Side-chain swaps in a minibinder against a DUF2383 domain-containing protein

The target was a DUF2383 domain-containing protein from Roseivivax.

Target sequence: MSDPLQSALLAVIELVPAAKSALAEAGAQLDASQRKAAFKFSGKLDDGKVFHDRHLEELERLLKPLQKIIEAGERTEVIVDEGYVDESWIQTILIPEVRELQETCAPLFKLRDALRHVRDLRRVDRIYSQLAH

Starting binder sequence: MSLSKEEYEKALEKAGKDFDEFFAEAARAGGLSKVSQEKKDKFIDKLEEYFELVKEYIESIDDDEEREEIKEEFRLYQDALHNRFRELINA

All structures and binding effects described here were predicted by computation, not measured.

In trial 1, the Q37V/F51L variant was predicted to bind the target far worse than the starting design. In binder helix 2, Q37 had hydrogen-bonded to target D120, and F51 had rested against target I127, Y128, L131 and A132. Valine cannot form that bond and leucine offers less surface, but the variant could not be placed reliably, so these causes remained inferences.

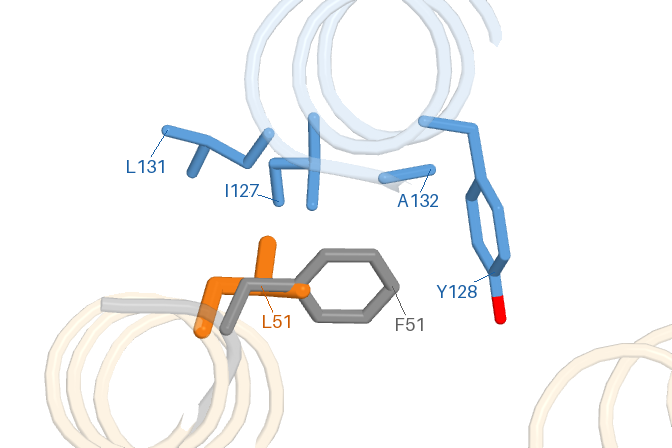
F51L laid onto the earlier pose, with the old side chain gray, the new one orange and target I127, Y128, L131 and A132 blue. Only one of the repeated predictions is pictured each time, with dashes for its possible hydrogen bonds; the text follows the consensus of the predictions, so the two can differ.

For trial 2, our model suggested that F51I with I89L greatly hindered recognition of the target. Binder I89, in helix 3, had contacted target H117 and L121. Both swaps preserved hydrophobicity, yet no dependable complex emerged, suggesting that shape mattered at one or both positions.

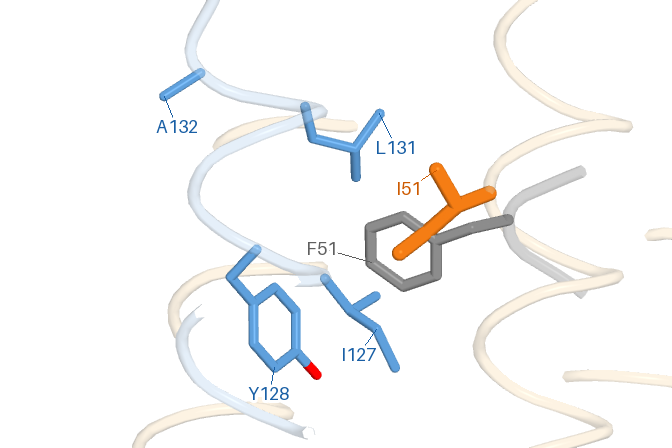
F51I with target I127, Y128, L131 and A132.

Introduced in trial 3, E48F with F51D was a large predicted setback for binding. Binder E48, in helix 2, had formed a salt bridge with target R123 and touched I127. The new arrangement was uncertain, but the swaps removed a charge that suited arginine and added one where a hydrophobic patch had been covered.

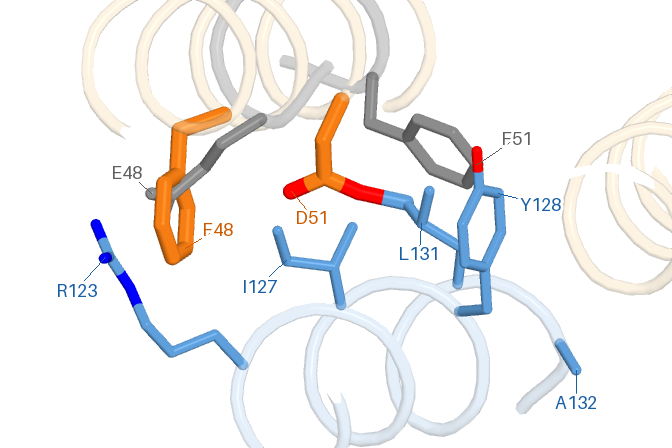
F51D and E48F with target R123, I127, Y128, L131 and A132.

The Q37S/D41V variant of trial 4 was expected to bind far worse, and its position on the target was unresolved. Binder D41, in helix 2, had paired with target R119 while lying near the like-charged D120. Any relief of that repulsion was perhaps outweighed by losing the salt bridge, or by serine's shorter reach toward D120.

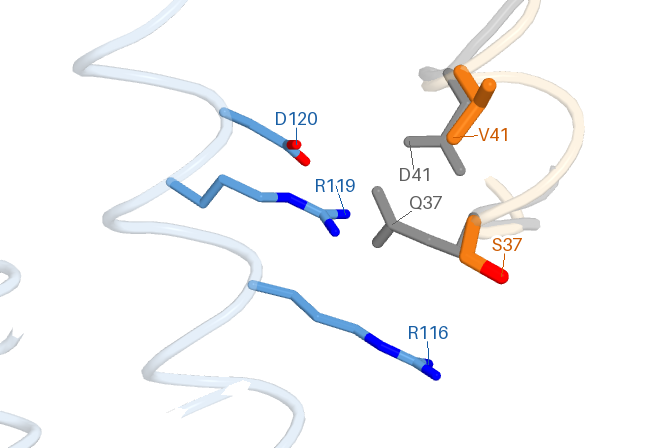
Q37S and D41V laid onto the earlier pose, with target R116, R119 and D120.

In trial 5, modelling indicated that Q37K with I44L severely impaired recognition. Binder I44, in helix 2, had nestled against target D120, R123 and V124. Lysine could in principle pair with D120, and leucine differs from isoleucine only in branching, but no trustworthy structure was available to show which swap was at fault.

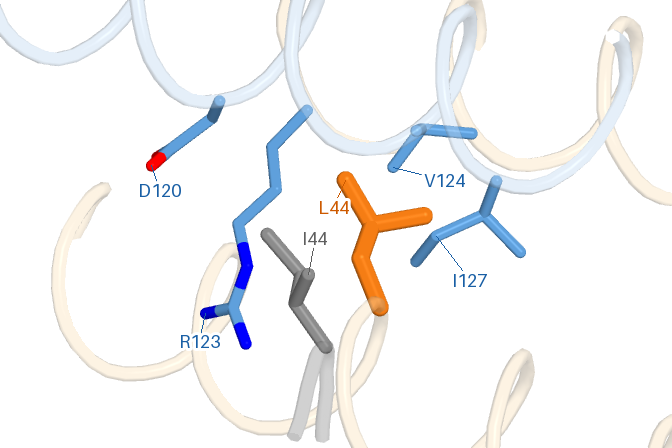
I44L laid onto the earlier pose, with target D120, R123, V124 and I127.

Introduced in trial 6, E48D with F51L was a major computed setback, leaving no well-defined binding mode. Aspartate kept the charge but may have been too short to reach target R123, while leucine again removed the ring facing the hydrophobic patch. The starting design remained the current lead.

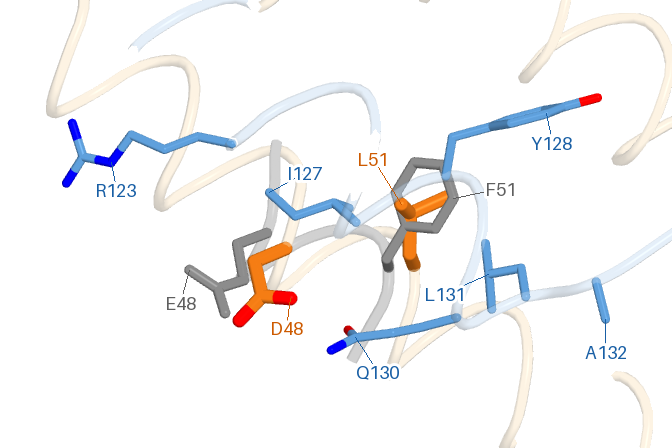
F51L and E48D with target R123, I127, Y128, L131 and A132.

In trial 7, the R75K/R86M variant was predicted to bind better. Neither of these helix 3 arginines had held a persistent target contact. Binder K75 made none either, but M86 settled against target P4. A flexible nonpolar side chain suits a proline ring and plausibly explained the gain, although the swaps were not tested separately. Both were carried forward in the current lead.

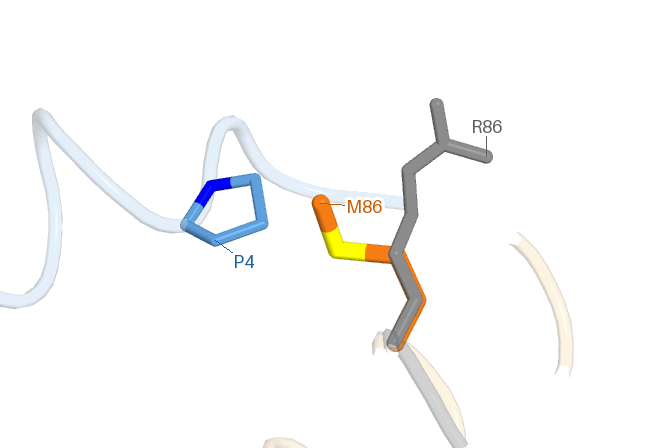
R86M with target P4.

For trial 8, our model suggested that F51V with F74V strongly hindered recognition, and it gave no reliable complex. Binder F51 had covered target I127, Y128 and L131, a wide span for valine. Binder F74, in helix 3, had no lasting target contact, so any effect there may have come through the binder's own fold.

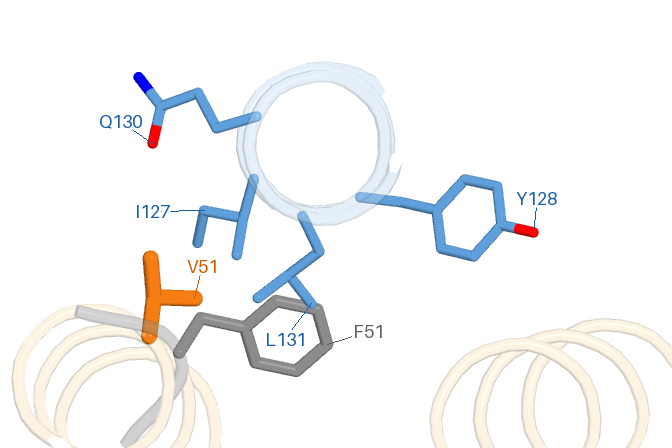
F51V with target I127, Y128, Q130 and L131.

Introduced in trial 9, K42E with F85Y was a predicted improvement for binding. Binder position 42, in helix 2, had no stable target contact before or after. In helix 3, F85 had touched target L121 and V124, whereas Y85 kept only V124. Binder F51 regained target A132, and binder I89 lost target L121. These shifts did not clearly explain the gain. Both swaps joined the current lead.

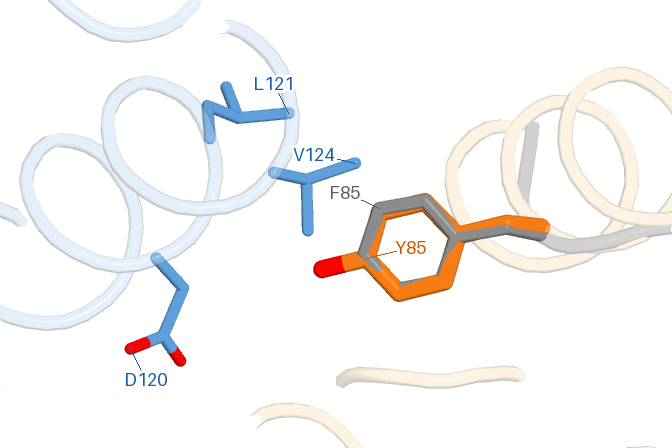
F85Y with target D120, L121 and V124.

The F51V/K55R variant of trial 10 was expected to bind worse than the current lead. Binder V51 retained target I127 and L131 but lost Y128 and A132, while position 55, further along helix 2, stayed unengaged. Binder Q78 also lost its backbone hydrogen bond with target Y128. New contacts from binder Q78, H82 and M86 to target L131, D125 and L121, respectively, apparently did not compensate.

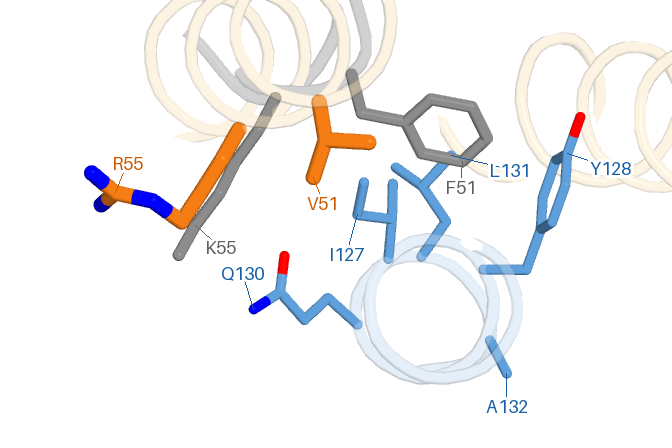
F51V and K55R with target I127, Y128, L131 and A132.

In trial 11, modelling indicated that D45E with Y85V hindered recognition. Binder D45, in helix 2, had formed a salt bridge with target R123, which E45 did not maintain despite its identical charge. Binder V85 only grazed target L131, whereas the tyrosine had rested on V124. The binder also sat differently on the target, suggesting that one or both original residues helped orient it.

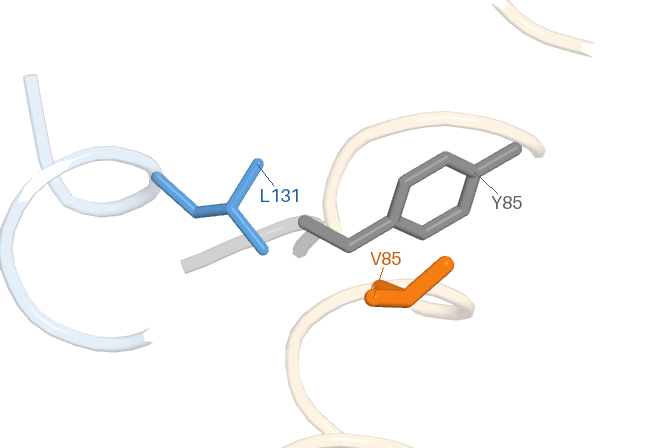
Y85V with target L131, the old binder laid onto the new pose.

Introduced in trial 12, S33V with D62E was a roughly neutral change for predicted binding and was not retained. Both positions lay in binder loops and made no sustained target contact in either form, which probably explained their tolerance.

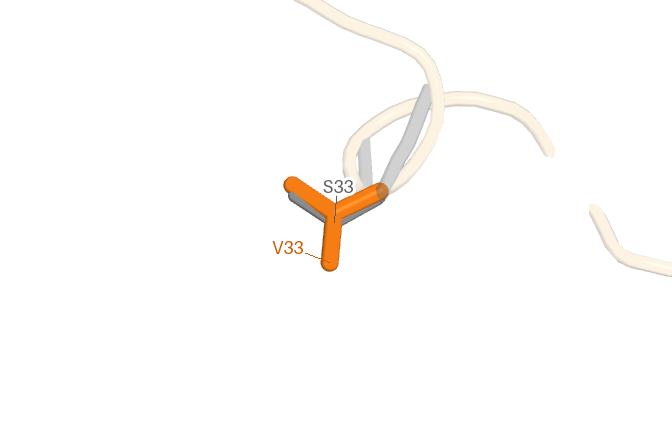
S33V, with no target residue close enough to be drawn.

In trial 13, the Q78M/I89A variant was predicted to bind about as well as the current lead. In binder helix 3, M78 traded the backbone hydrogen bond with target Y128 for packing against A132, and A89 merely brushed target H117 and L121, where isoleucine had leaned on H117. Binder H82 moved its hydrogen bond from target Y128 to D125, while binder D79 engaged Y128. Gains and losses seemed to cancel, and neither swap was kept.

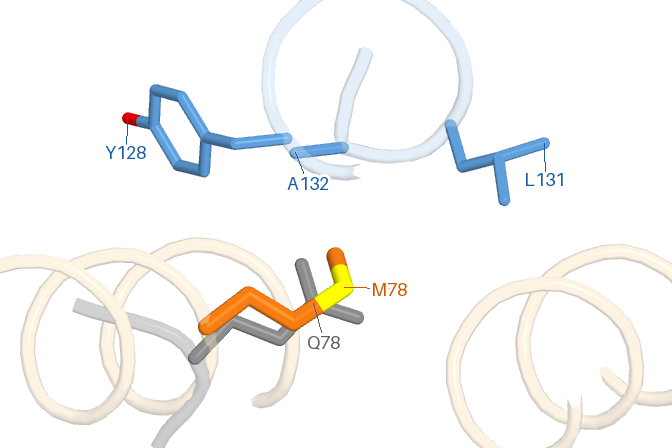
Q78M with target Y128, L131 and A132.

For trial 14, our model suggested that L47M with H82Y had little effect on recognition. In binder helix 2, M47 kept leucine's contact with target I127 and added V124. In helix 3, Y82 still lay against target Y128, touched V124 and hydrogen-bonded to D125. Binder Q78 reached target A132 and binder D79 engaged target Y128, but positions 78 and 82 lost their backbone hydrogen bonds with Y128, possibly offsetting these additions. The current lead was unchanged.

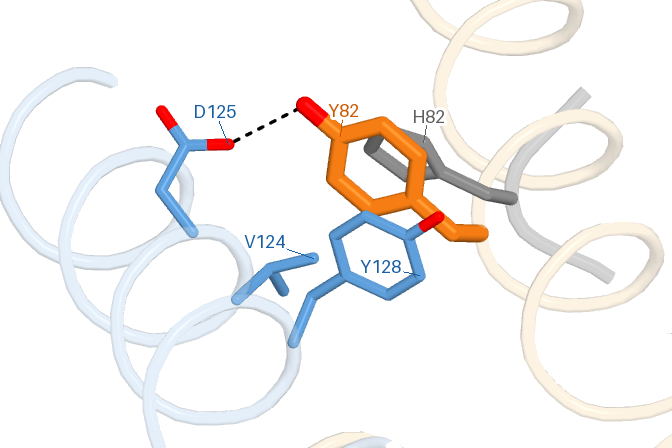
H82Y with target V124, D125 and Y128.

Introduced in trial 15, E48F with Q78L was a severe computed setback, with no credible placement on the target. Binder F48 could not replace the salt bridge to target R123, and L78 may have disturbed the backbone hydrogen bond with Y128. Because methionine had been tolerated at position 78, E48F was the likelier cause, though it was never isolated.

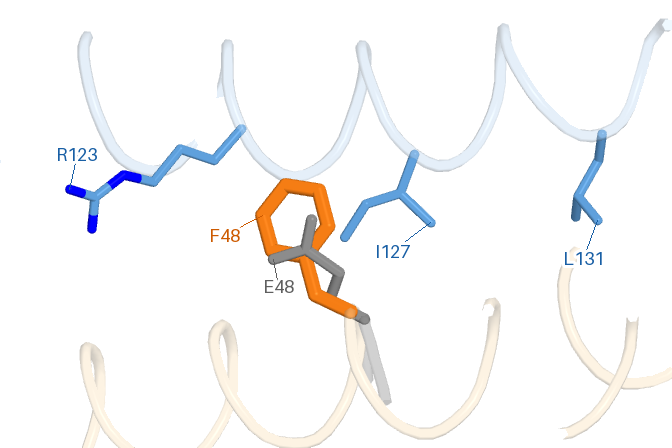
E48F with target R123, I127 and L131.

The I44L/Y85M variant of trial 16 was expected to bind far worse. Binder L44 held target D120 and R123 but lost V124, and binder F51 lost target A132. Binder M85 kept target V124 and added Y128. Poorer enclosure of V124 may have contributed, although these modest changes did not fully account for so large a decline.

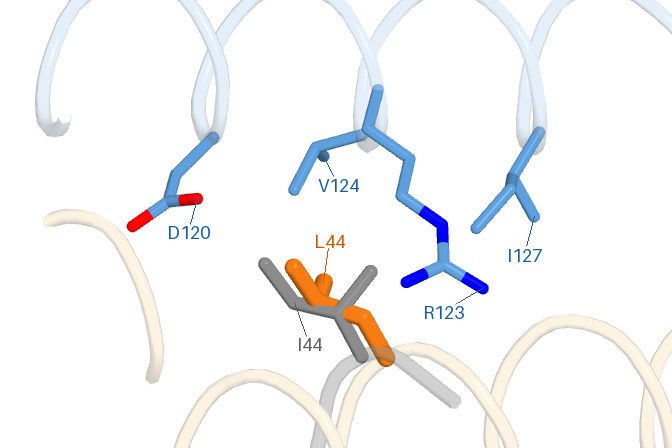
I44L with target D120, R123, V124 and I127.

In trial 17, modelling indicated that L47E with F51Y weakened recognition. Binder E47 still touched target I127, placing a charged residue against a nonpolar one. Binder Y51 kept target L131, contacted Q130 and hydrogen-bonded to its backbone, but left I127, Y128 and A132. Binder Q78 and H82 lost their backbone hydrogen bonds with target Y128, although binder D79 gained a bond to it. The new polar interactions appeared a poor exchange for hydrophobic coverage.

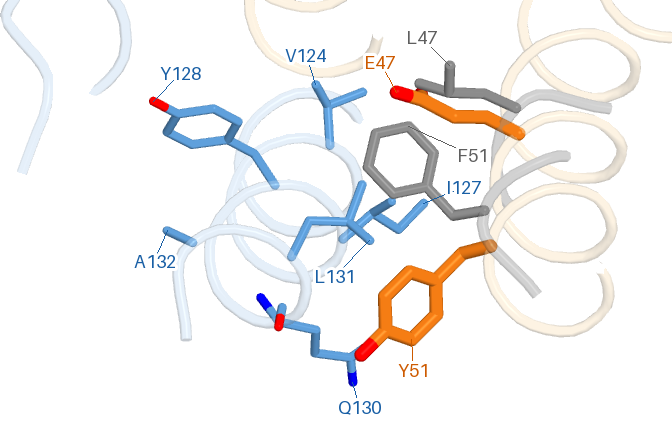
F51Y and L47E with target I127, Y128, Q130, L131 and A132.

Introduced in trial 18, K40P with K71L was a large predicted setback, and the complex was left undefined. Binder K40 had only skimmed target D120, while binder K71, in helix 3, had lain against target H133. Proline may have distorted helix 2, which carried much of the interface, but a contribution from K71L could not be excluded.

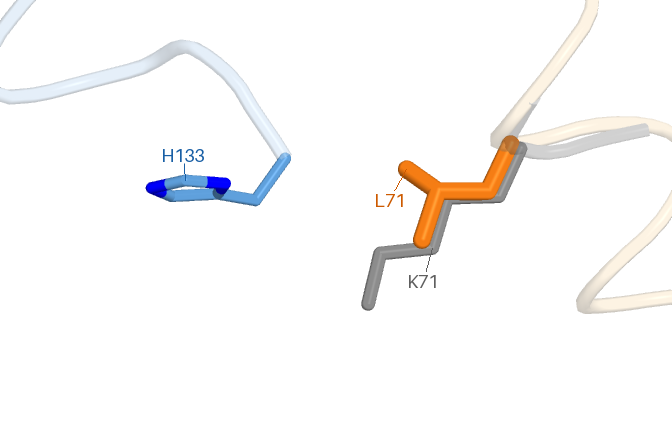
K71L laid onto the earlier pose, with target H133.

The best design overall came from trial 9 and carried K42E, R75K, F85Y and R86M. It was predicted to bind far better than the starting design, through a confidently modelled interface.

Final binder sequence: MSLSKEEYEKALEKAGKDFDEFFAEAARAGGLSKVSQEKKDEFIDKLEEYFELVKEYIESIDDDEEREEIKEEFKLYQDALHNRYMELINA

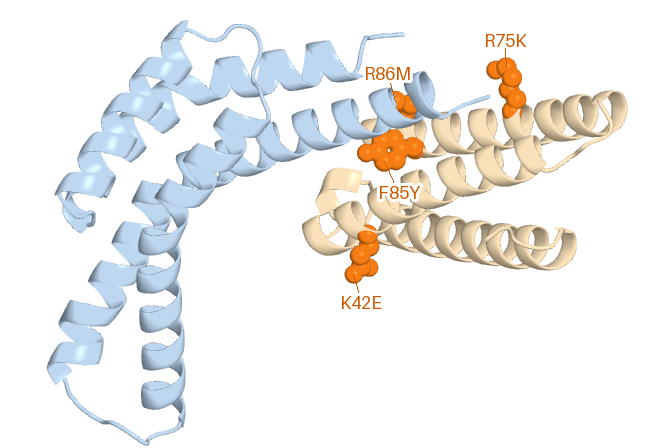
The whole final complex, with the target pale blue, the binder pale orange and side chains that differ from the start as orange spheres.

Overall, the predictions favored a binder that matched both the charged and the hydrophobic stretches near the target's C-terminus, although paired swaps left each individual preference an inference. The charged stretch suited binder Q37 as a hydrogen-bond partner for target D120, acidic D41 opposite target R119, and acidic D45 and E48 opposite target R123. The hydrophobic stretch suited binder I44 and an aromatic residue at 85, tyrosine in the best design, against target V124, with leucine or methionine at 47 against target I127. Binder F51 spanned target I127, Y128, L131 and A132, and every variant replacing it fared worse.

Binder Q78 and H82 held target Y128, while binder K71 and I89 met target H133 and H117, respectively. Positions 78, 82 and 89 accepted methionine, tyrosine and alanine without predicted gain. Methionine at 86 accompanied an improvement, though its contact with target P4 was not among those of the final interface. The predictions disfavored variants that removed the ring at 51 or 85, put leucine at 44, altered the charge or length of the salt-bridging acids, brought charge onto the hydrophobic patch, or placed proline in helix 2.